# Fitting a minibinder to a histidine kinase domain

The surface covered by the binder is largely helical, with leucines, valines, alanines and a tryptophan lying among polar and charged side chains. It belongs to a signal transduction histidine kinase dimerisation/phosphoacceptor domain-containing protein from an unclassified Luteimonas. The binder has 71 residues and meets this surface with two helices.

Target sequence: MPPTPPLPPDVETRQAAWLHDLRNAANSVGIALEAVGLLLQHDDPAGAARNLARAQQDCERILQLVRAPARGDGLD

Starting binder: MRRRLTREEIEEIEEILEKIAPEFLRGLRRIRERVRRREDEDDEEEREELLEEVDSLKYQLRALTLYVARS

Computed backbone of the complex, before any changes:
Amino acid sequence: MPPTPPLPPDVETRQAAWLHDLRNAANSVGIALEAVGLLLQHDDPAGAARNLARAQQDCERILQLVRAPARGDGLD
Amino acid sequence: MRRRLTREEIEEIEEILEKIAPEFLRGLRRIRERVRRREDEDDEEEREELLEEVDSLKYQLRALTLYVARS
């Protein structure tokens, strides 16, 4: 059984930091999608594909943040 | 400002993002494959179709980001 660390006193502060990380990842997806639109308009599909891959990575980070094995919320 | 979220609000964000983000990621992968397959074809209709799908993802993203920012 893995040991469960005690809940830190600043659970609310950690959850606020988690939310800021989530917002940053979502913003990064938006920046990448704006680049995709511009690159497709300028006939650069290779650049668009690279920016779509970046959007995928940012979206995967969002999923990691929400799927952390209860560690984002502490013990509860 | 609502910098402090309750545990219930955080659980709601997690539940909704767990539902929406996988579908959004699937859309990203689908569009990326279409872009890679069509890189040597200058078809205006196909490019416009791809741009419309990117715009659809942008609108889905707005719902996701608004929920995270304000819920």

All structures are modelled, and the effects on binding are estimates that no experiment has tested. Each mutant is made from and compared with the reference, the best design so far. Residues belong to the binder unless identified as the target's.

## The middle of the two helices

Problem: In mutant 1, L5I changes a loop residue touching target L19, and V54L a second-helix residue against target V36. What follows from these hydrophobic swaps?

Solution: They are predicted to be tolerated, with no clear gain, so the starting design remains the reference. I5 keeps its contact, while L54 reaches target L33 as well as V36. An added contact need not improve a design.

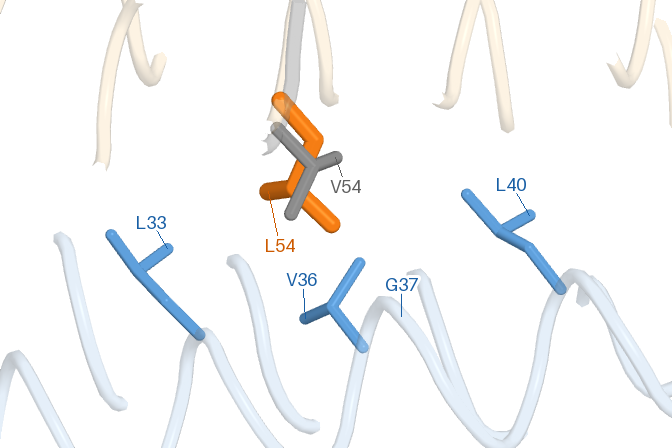
V54L near target L33, V36, G37 and L40, with the old side chain gray, the new one orange and target residues blue. These views use one predicted model apiece and draw its polar contacts as dashes; a bond that most other predictions lack is treated as absent in the text.

Problem: Mutant 2 carries R7E and R29M in the first helix. R7 has no steady partner, whereas R29 touches target Q56 and forms a salt bridge with target E60. Do these charges matter?

Solution: Both edits together are predicted to be tolerated, and the reference stays. M29 still touches target Q56, and L57 gains target L33. The salt bridge seems dispensable here, or its loss is offset.

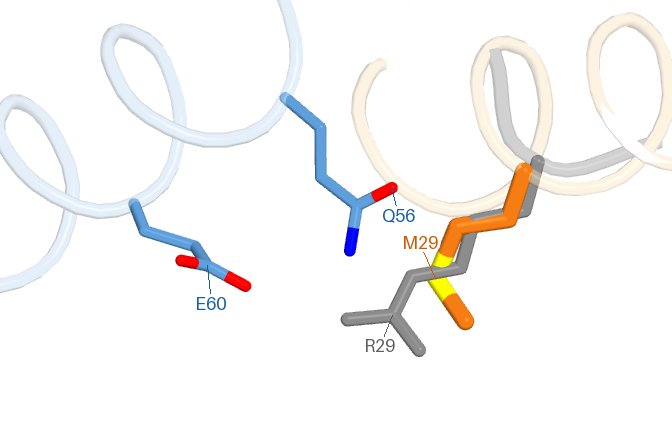
R29M beside target Q56 and E60.

Problem: Mutant 3 edits both helices, with L28I and L61H. L28 rests on target A55 and Q56, and L61 on target V29. How does it fare?

Solution: The pair is predicted to be advantageous and becomes the reference. I28 keeps the same partners. H61 lies against target V29 and G30 and hydrogen-bonds to the backbone of target A26 and G30. Elsewhere, L57 gains target L33, and L64 gains target I62. Glycine leaves the backbone accessible, which may suit a polar ring, though neither edit is tested alone.

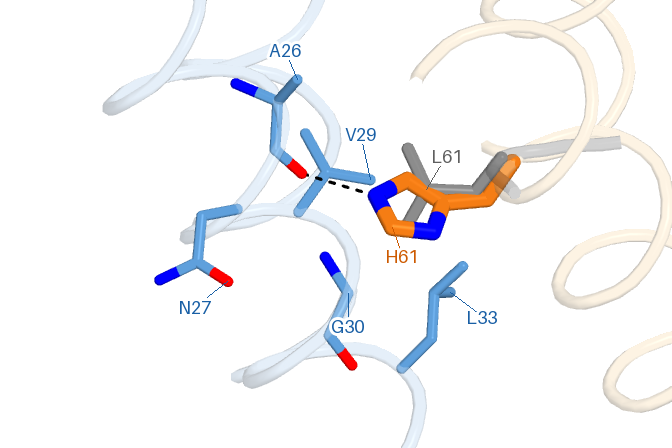
L61H near target A26, V29 and G30.

Problem: Mutant 4 combines R7K and L25V. R7 only grazes target L75, while L25, in the first helix, sits against target Q56, C59 and E60. What do two conservative edits do?

Solution: They are predicted to be severely damaging and are dropped. K7 has no steady partner, V25 reaches only target C59, and E14 loses its packing against target R71. Shorter, beta-branched valine probably underfills the leucine's site.

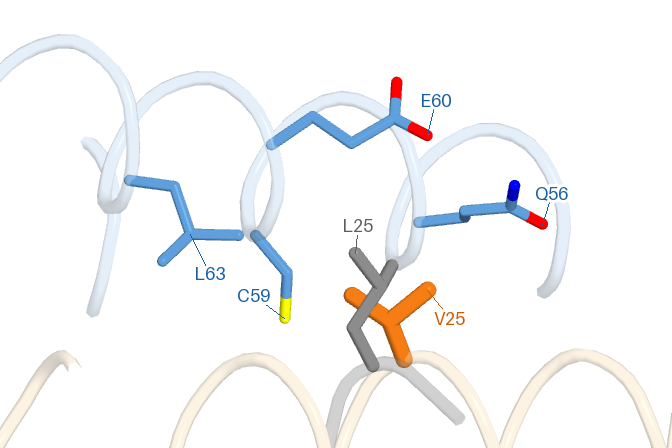
L25V among target Q56, C59, E60 and L63.

## Along the first helix

Problem: E14 touches target W18, V66 and R71, forming a salt bridge with the arginine, and F24 touches target V29, L33 and C59. What happens with E14Y and F24L in mutant 5?

Solution: The combination is predicted to be tolerated, leaving the reference unchanged. Y14 keeps those neighbors and trades the salt bridge for a hydrogen bond to target D73. L24 retains only target C59. Gains and losses may cancel.

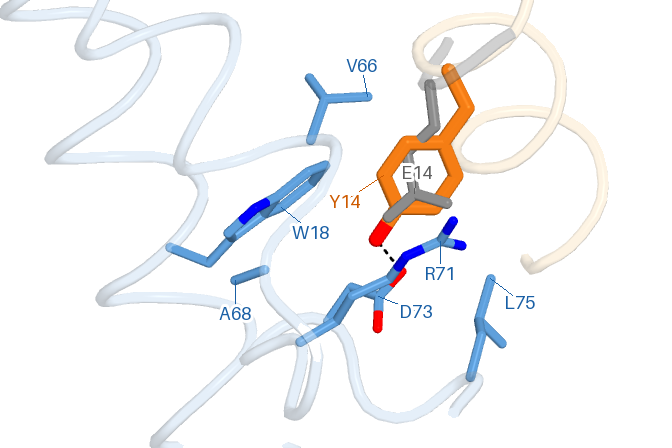
E14Y near target W18, V66, R71 and D73.

Problem: Mutant 6 replaces the same glutamate through E14I and adds K58R. In the second helix, K58 lies against target L33 and forms a salt bridge with target E34. What is the effect?

Solution: These edits are predicted to be tolerated and are not carried forward. I14 touches only target W18, and R58 keeps its neighbors without the salt bridge. Neither ion pair appears essential in this combination.

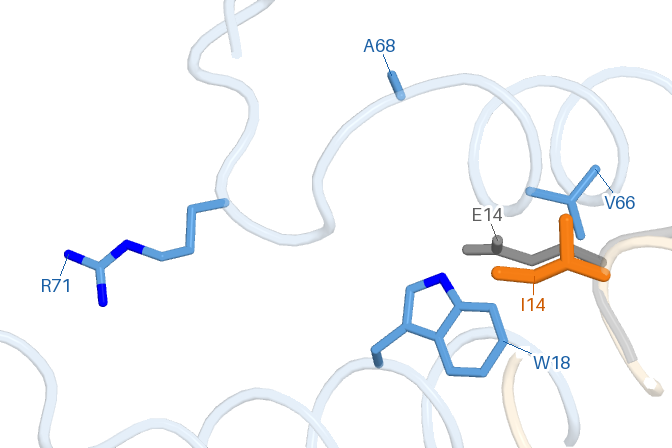
E14I with target W18, V66 and R71.

Problem: Mutant 7 introduces L25F and L51I. L25 contacts target Q56, C59 and E60, while L51, in the second helix, contacts target G37, L40 and Q41. How do the new shapes fit?

Solution: The result is predicted to be strongly damaging, so the reference holds. F25 meets target C59, I62 and L63 instead, I51 loses target G37, and L64 loses target I62. The ring may be too bulky for the leucine's site, although L51I could contribute.

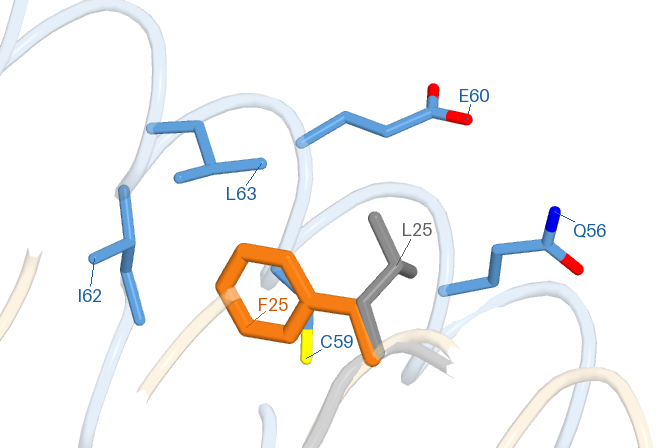
L25F among target Q56, C59, E60, I62 and L63.

Problem: Mutant 8 pairs E14I with A63I. E14 lies against target W18, V66 and R71, whereas A63, in the second helix, has no steady target partner. What does this pairing bring?

Solution: It is predicted to be advantageous, and both edits enter the reference. I14 keeps all three neighbors, plausibly suiting the nonpolar tryptophan and valine. I63 still has no steady partner. Since E14I also appears in mutant 6, it cannot take sole credit, and the contacts do not reveal what A63I contributes.

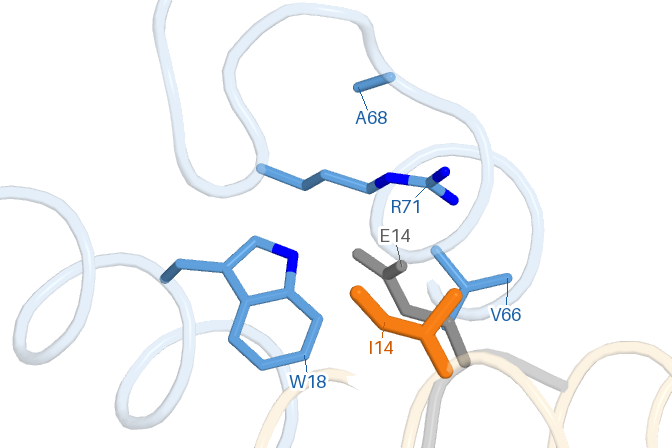
E14I beside target W18, V66, A68 and R71.

Problem: In mutant 9, P22E replaces a first-helix proline touching target L63, and E39A a loop residue touching target P45 and A46. How does the design respond?

Solution: These edits are predicted to be severely damaging and are set aside. E22 keeps the proline's contact and adds a salt bridge with target R67, while A39 loses both partners. Lost loop packing or altered helix geometry without proline may outweigh the new ion pair.

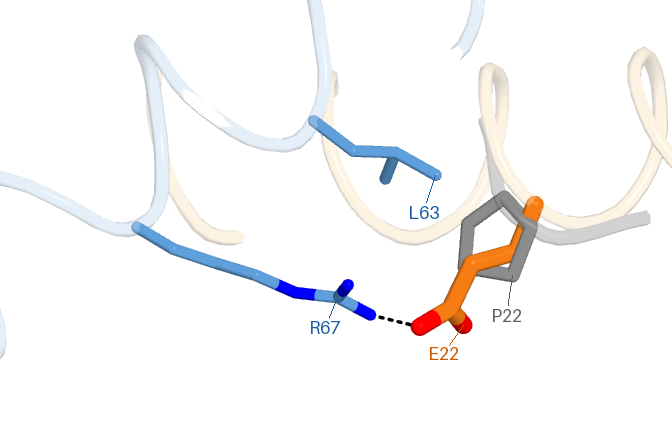
P22E beside target L63 and R67.

## The second helix and its neighbors

Problem: Mutant 10 combines K58R with the reversal H61L. K58 pairs with target E34, and H61 hydrogen-bonds to the target backbone at A26 and G30. What is the outcome?

Solution: The mutant is predicted to be damaging, and the reference stands. R58 loses the salt bridge, and L61 touches only target V29. Together with mutant 3, this suggests that histidine's hydrogen bonds are useful, though K58R may also carry a cost.

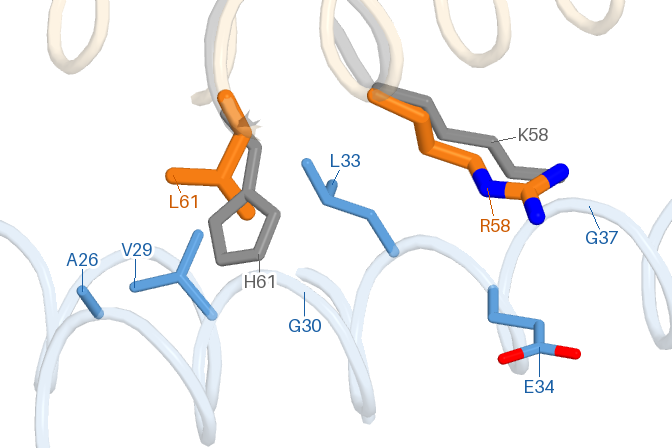
H61L and K58R near target A26, V29, G30, L33 and E34.

Problem: Mutant 11 makes L17F and R32Q in the first helix. L17 touches target L22 and V66; R32 touches target L52 and A53 and hydrogen-bonds to target Q56. How do the replacements compare?

Solution: Together they are predicted to be highly damaging, and neither is kept. F17 adds target I62, which L64 loses. Q32 preserves the hydrogen bond but gives up target A53. The larger ring may disturb neighboring packing, but its effect cannot be separated from the arginine's loss.

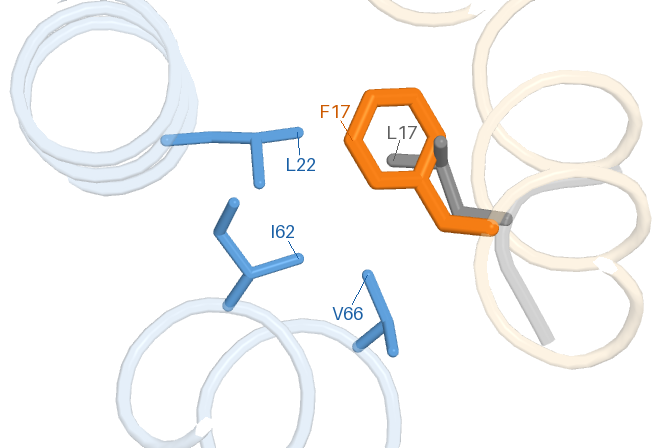
L17F among target L22, I62 and V66.

Problem: A21 touches target L63. V68, near the binder's end, touches target L22 and R23 and makes a backbone hydrogen bond to that arginine. What do A21D and V68F do in mutant 12?

Solution: Their effect is predicted to be severely damaging, so the reference is retained. D21 lies against target I62 and L63, while F68 adds target A26 but loses the hydrogen bond. A charge against hydrophobic residues is probably costly, and the ring may displace the helix end.

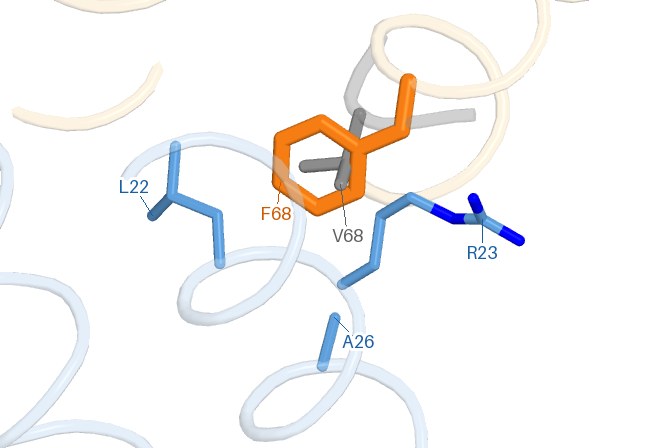
V68F beside target L22, R23 and A26.

## The edges of the interface

Problem: Mutant 13 carries I13A and L50F, one in each helix. I13 only brushes target W18, L19 and L22, as L50 does target L40. How much do these positions matter?

Solution: The pair is predicted to be strongly damaging and is discarded. A13 has no steady partner. F50 settles against target L40, which V35 and R47 no longer pack against. The ring may crowd its neighbors, or I13 may support the binder's own fold.

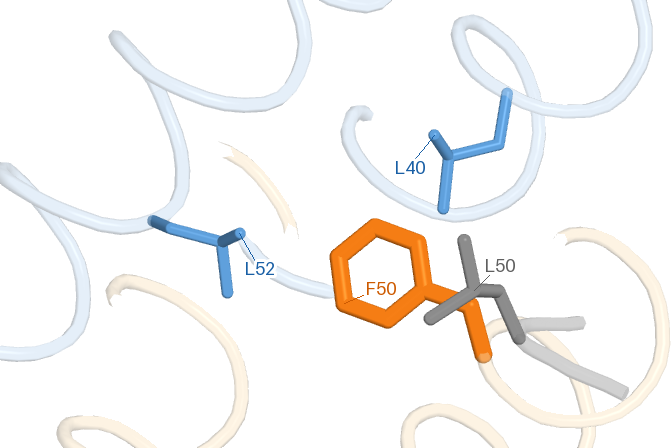
L50F near target L40 and L52.

Problem: Mutant 14 has I31L, at a first-helix contact with target L52, and E39D, at the loop contact with target P45 and A46. What changes?

Solution: Little changes overall: the edits are predicted to be tolerated, and the reference stays. L31 keeps its partner, while D39 loses both of its own. Losing these loop contacts is therefore unlikely to explain mutant 9 alone, which casts more suspicion on P22E.

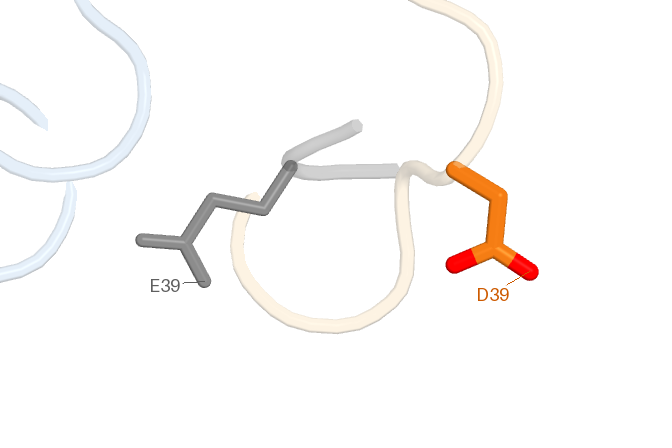
E39D, with the old binder laid onto the new pose and no target residue close enough to draw.

Problem: Mutant 15 combines L25N, facing target Q56, C59 and E60, with V68W, facing target L22 and R23. How do an amide and a large ring fare?

Solution: They are predicted to be damaging and are not adopted. N25 retains only target C59, and R29 loses its salt bridge. W68 adds target A26 but lacks the backbone hydrogen bond. Both patterns echo earlier mutants, suggesting that leucine and valine fit these sites more closely.

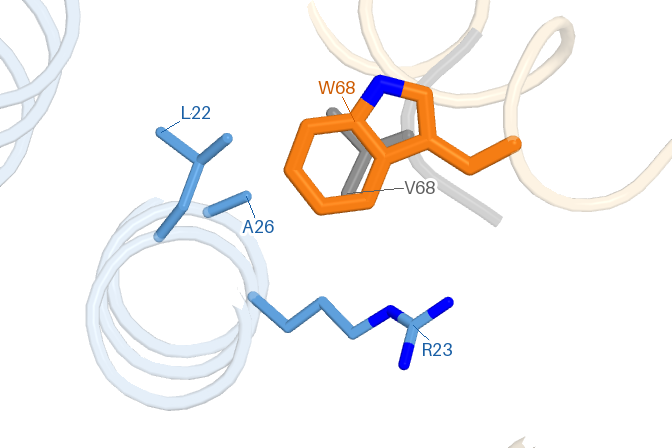
V68W near target L22, R23 and A26, with the old binder laid onto the new pose.

Problem: I14 touches target W18, V66 and R71, and L64, in the second helix, touches target I62. What follows from I14K and L64H in mutant 16?

Solution: This pair is predicted to be severely damaging, and the reference is unchanged. K14 forms a salt bridge with target D73 but leaves target R71, and H64 has no steady partner. Since position 14 accommodates glutamate and tyrosine, polarity there is an incomplete explanation. A positive charge near the target arginine, or the loss of leucine's packing, may be responsible.

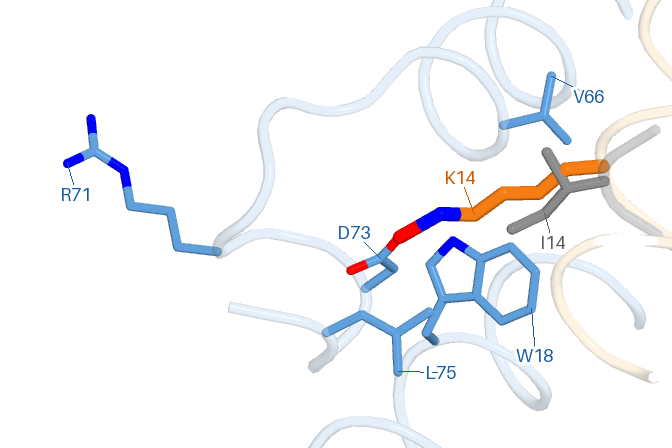
I14K near target W18, V66, R71 and D73.

## The whole interface

The best design is mutant 8, which carries E14I, L28I, L61H and A63I. It is predicted to improve on the start, and its interface is modelled with confidence.

Final binder: MRRRLTREEIEEIIEILEKIAPEFLRGIRRIRERVRRREDEDDEEEREELLEEVDSLKYQHRILTLYVARS

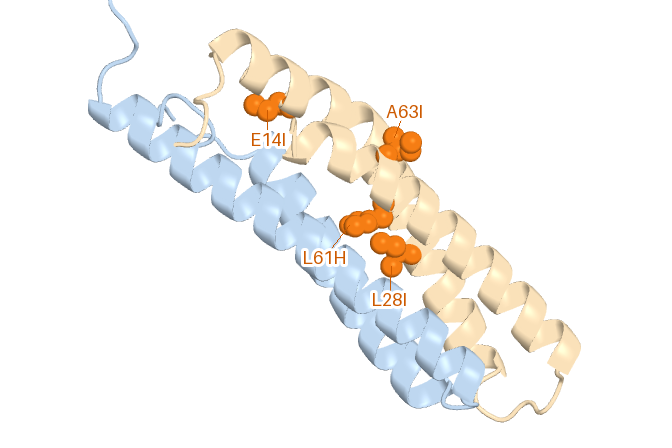
The final complex, with the target pale blue, the binder pale orange and side chains that differ from the start as orange spheres.

Because the edits come in pairs, preferences at single positions remain inferences. The predictions favor moderately sized aliphatic side chains: L25 against target Q56, C59 and E60, L17 against target L22 and V66, L51 against target L40, L64 against target I62, and V68 against target L22 and R23. They also favor histidine at 61, bonding to the target backbone around G30, alongside I28, and isoleucine at 14, against target W18, alongside I63.

Positions 5, 24, 29, 31, 39 and 54 appear to allow some variation. The predictions favor keeping I13, A21 and P22, and avoiding aromatic bulk at 17, 25, 50 and 68, shorter side chains at 25, acidic residues at 21 and 22, and lysine at 14 combined with histidine at 64. On this surface, they generally favor preserving hydrophobic fit over adding a salt bridge.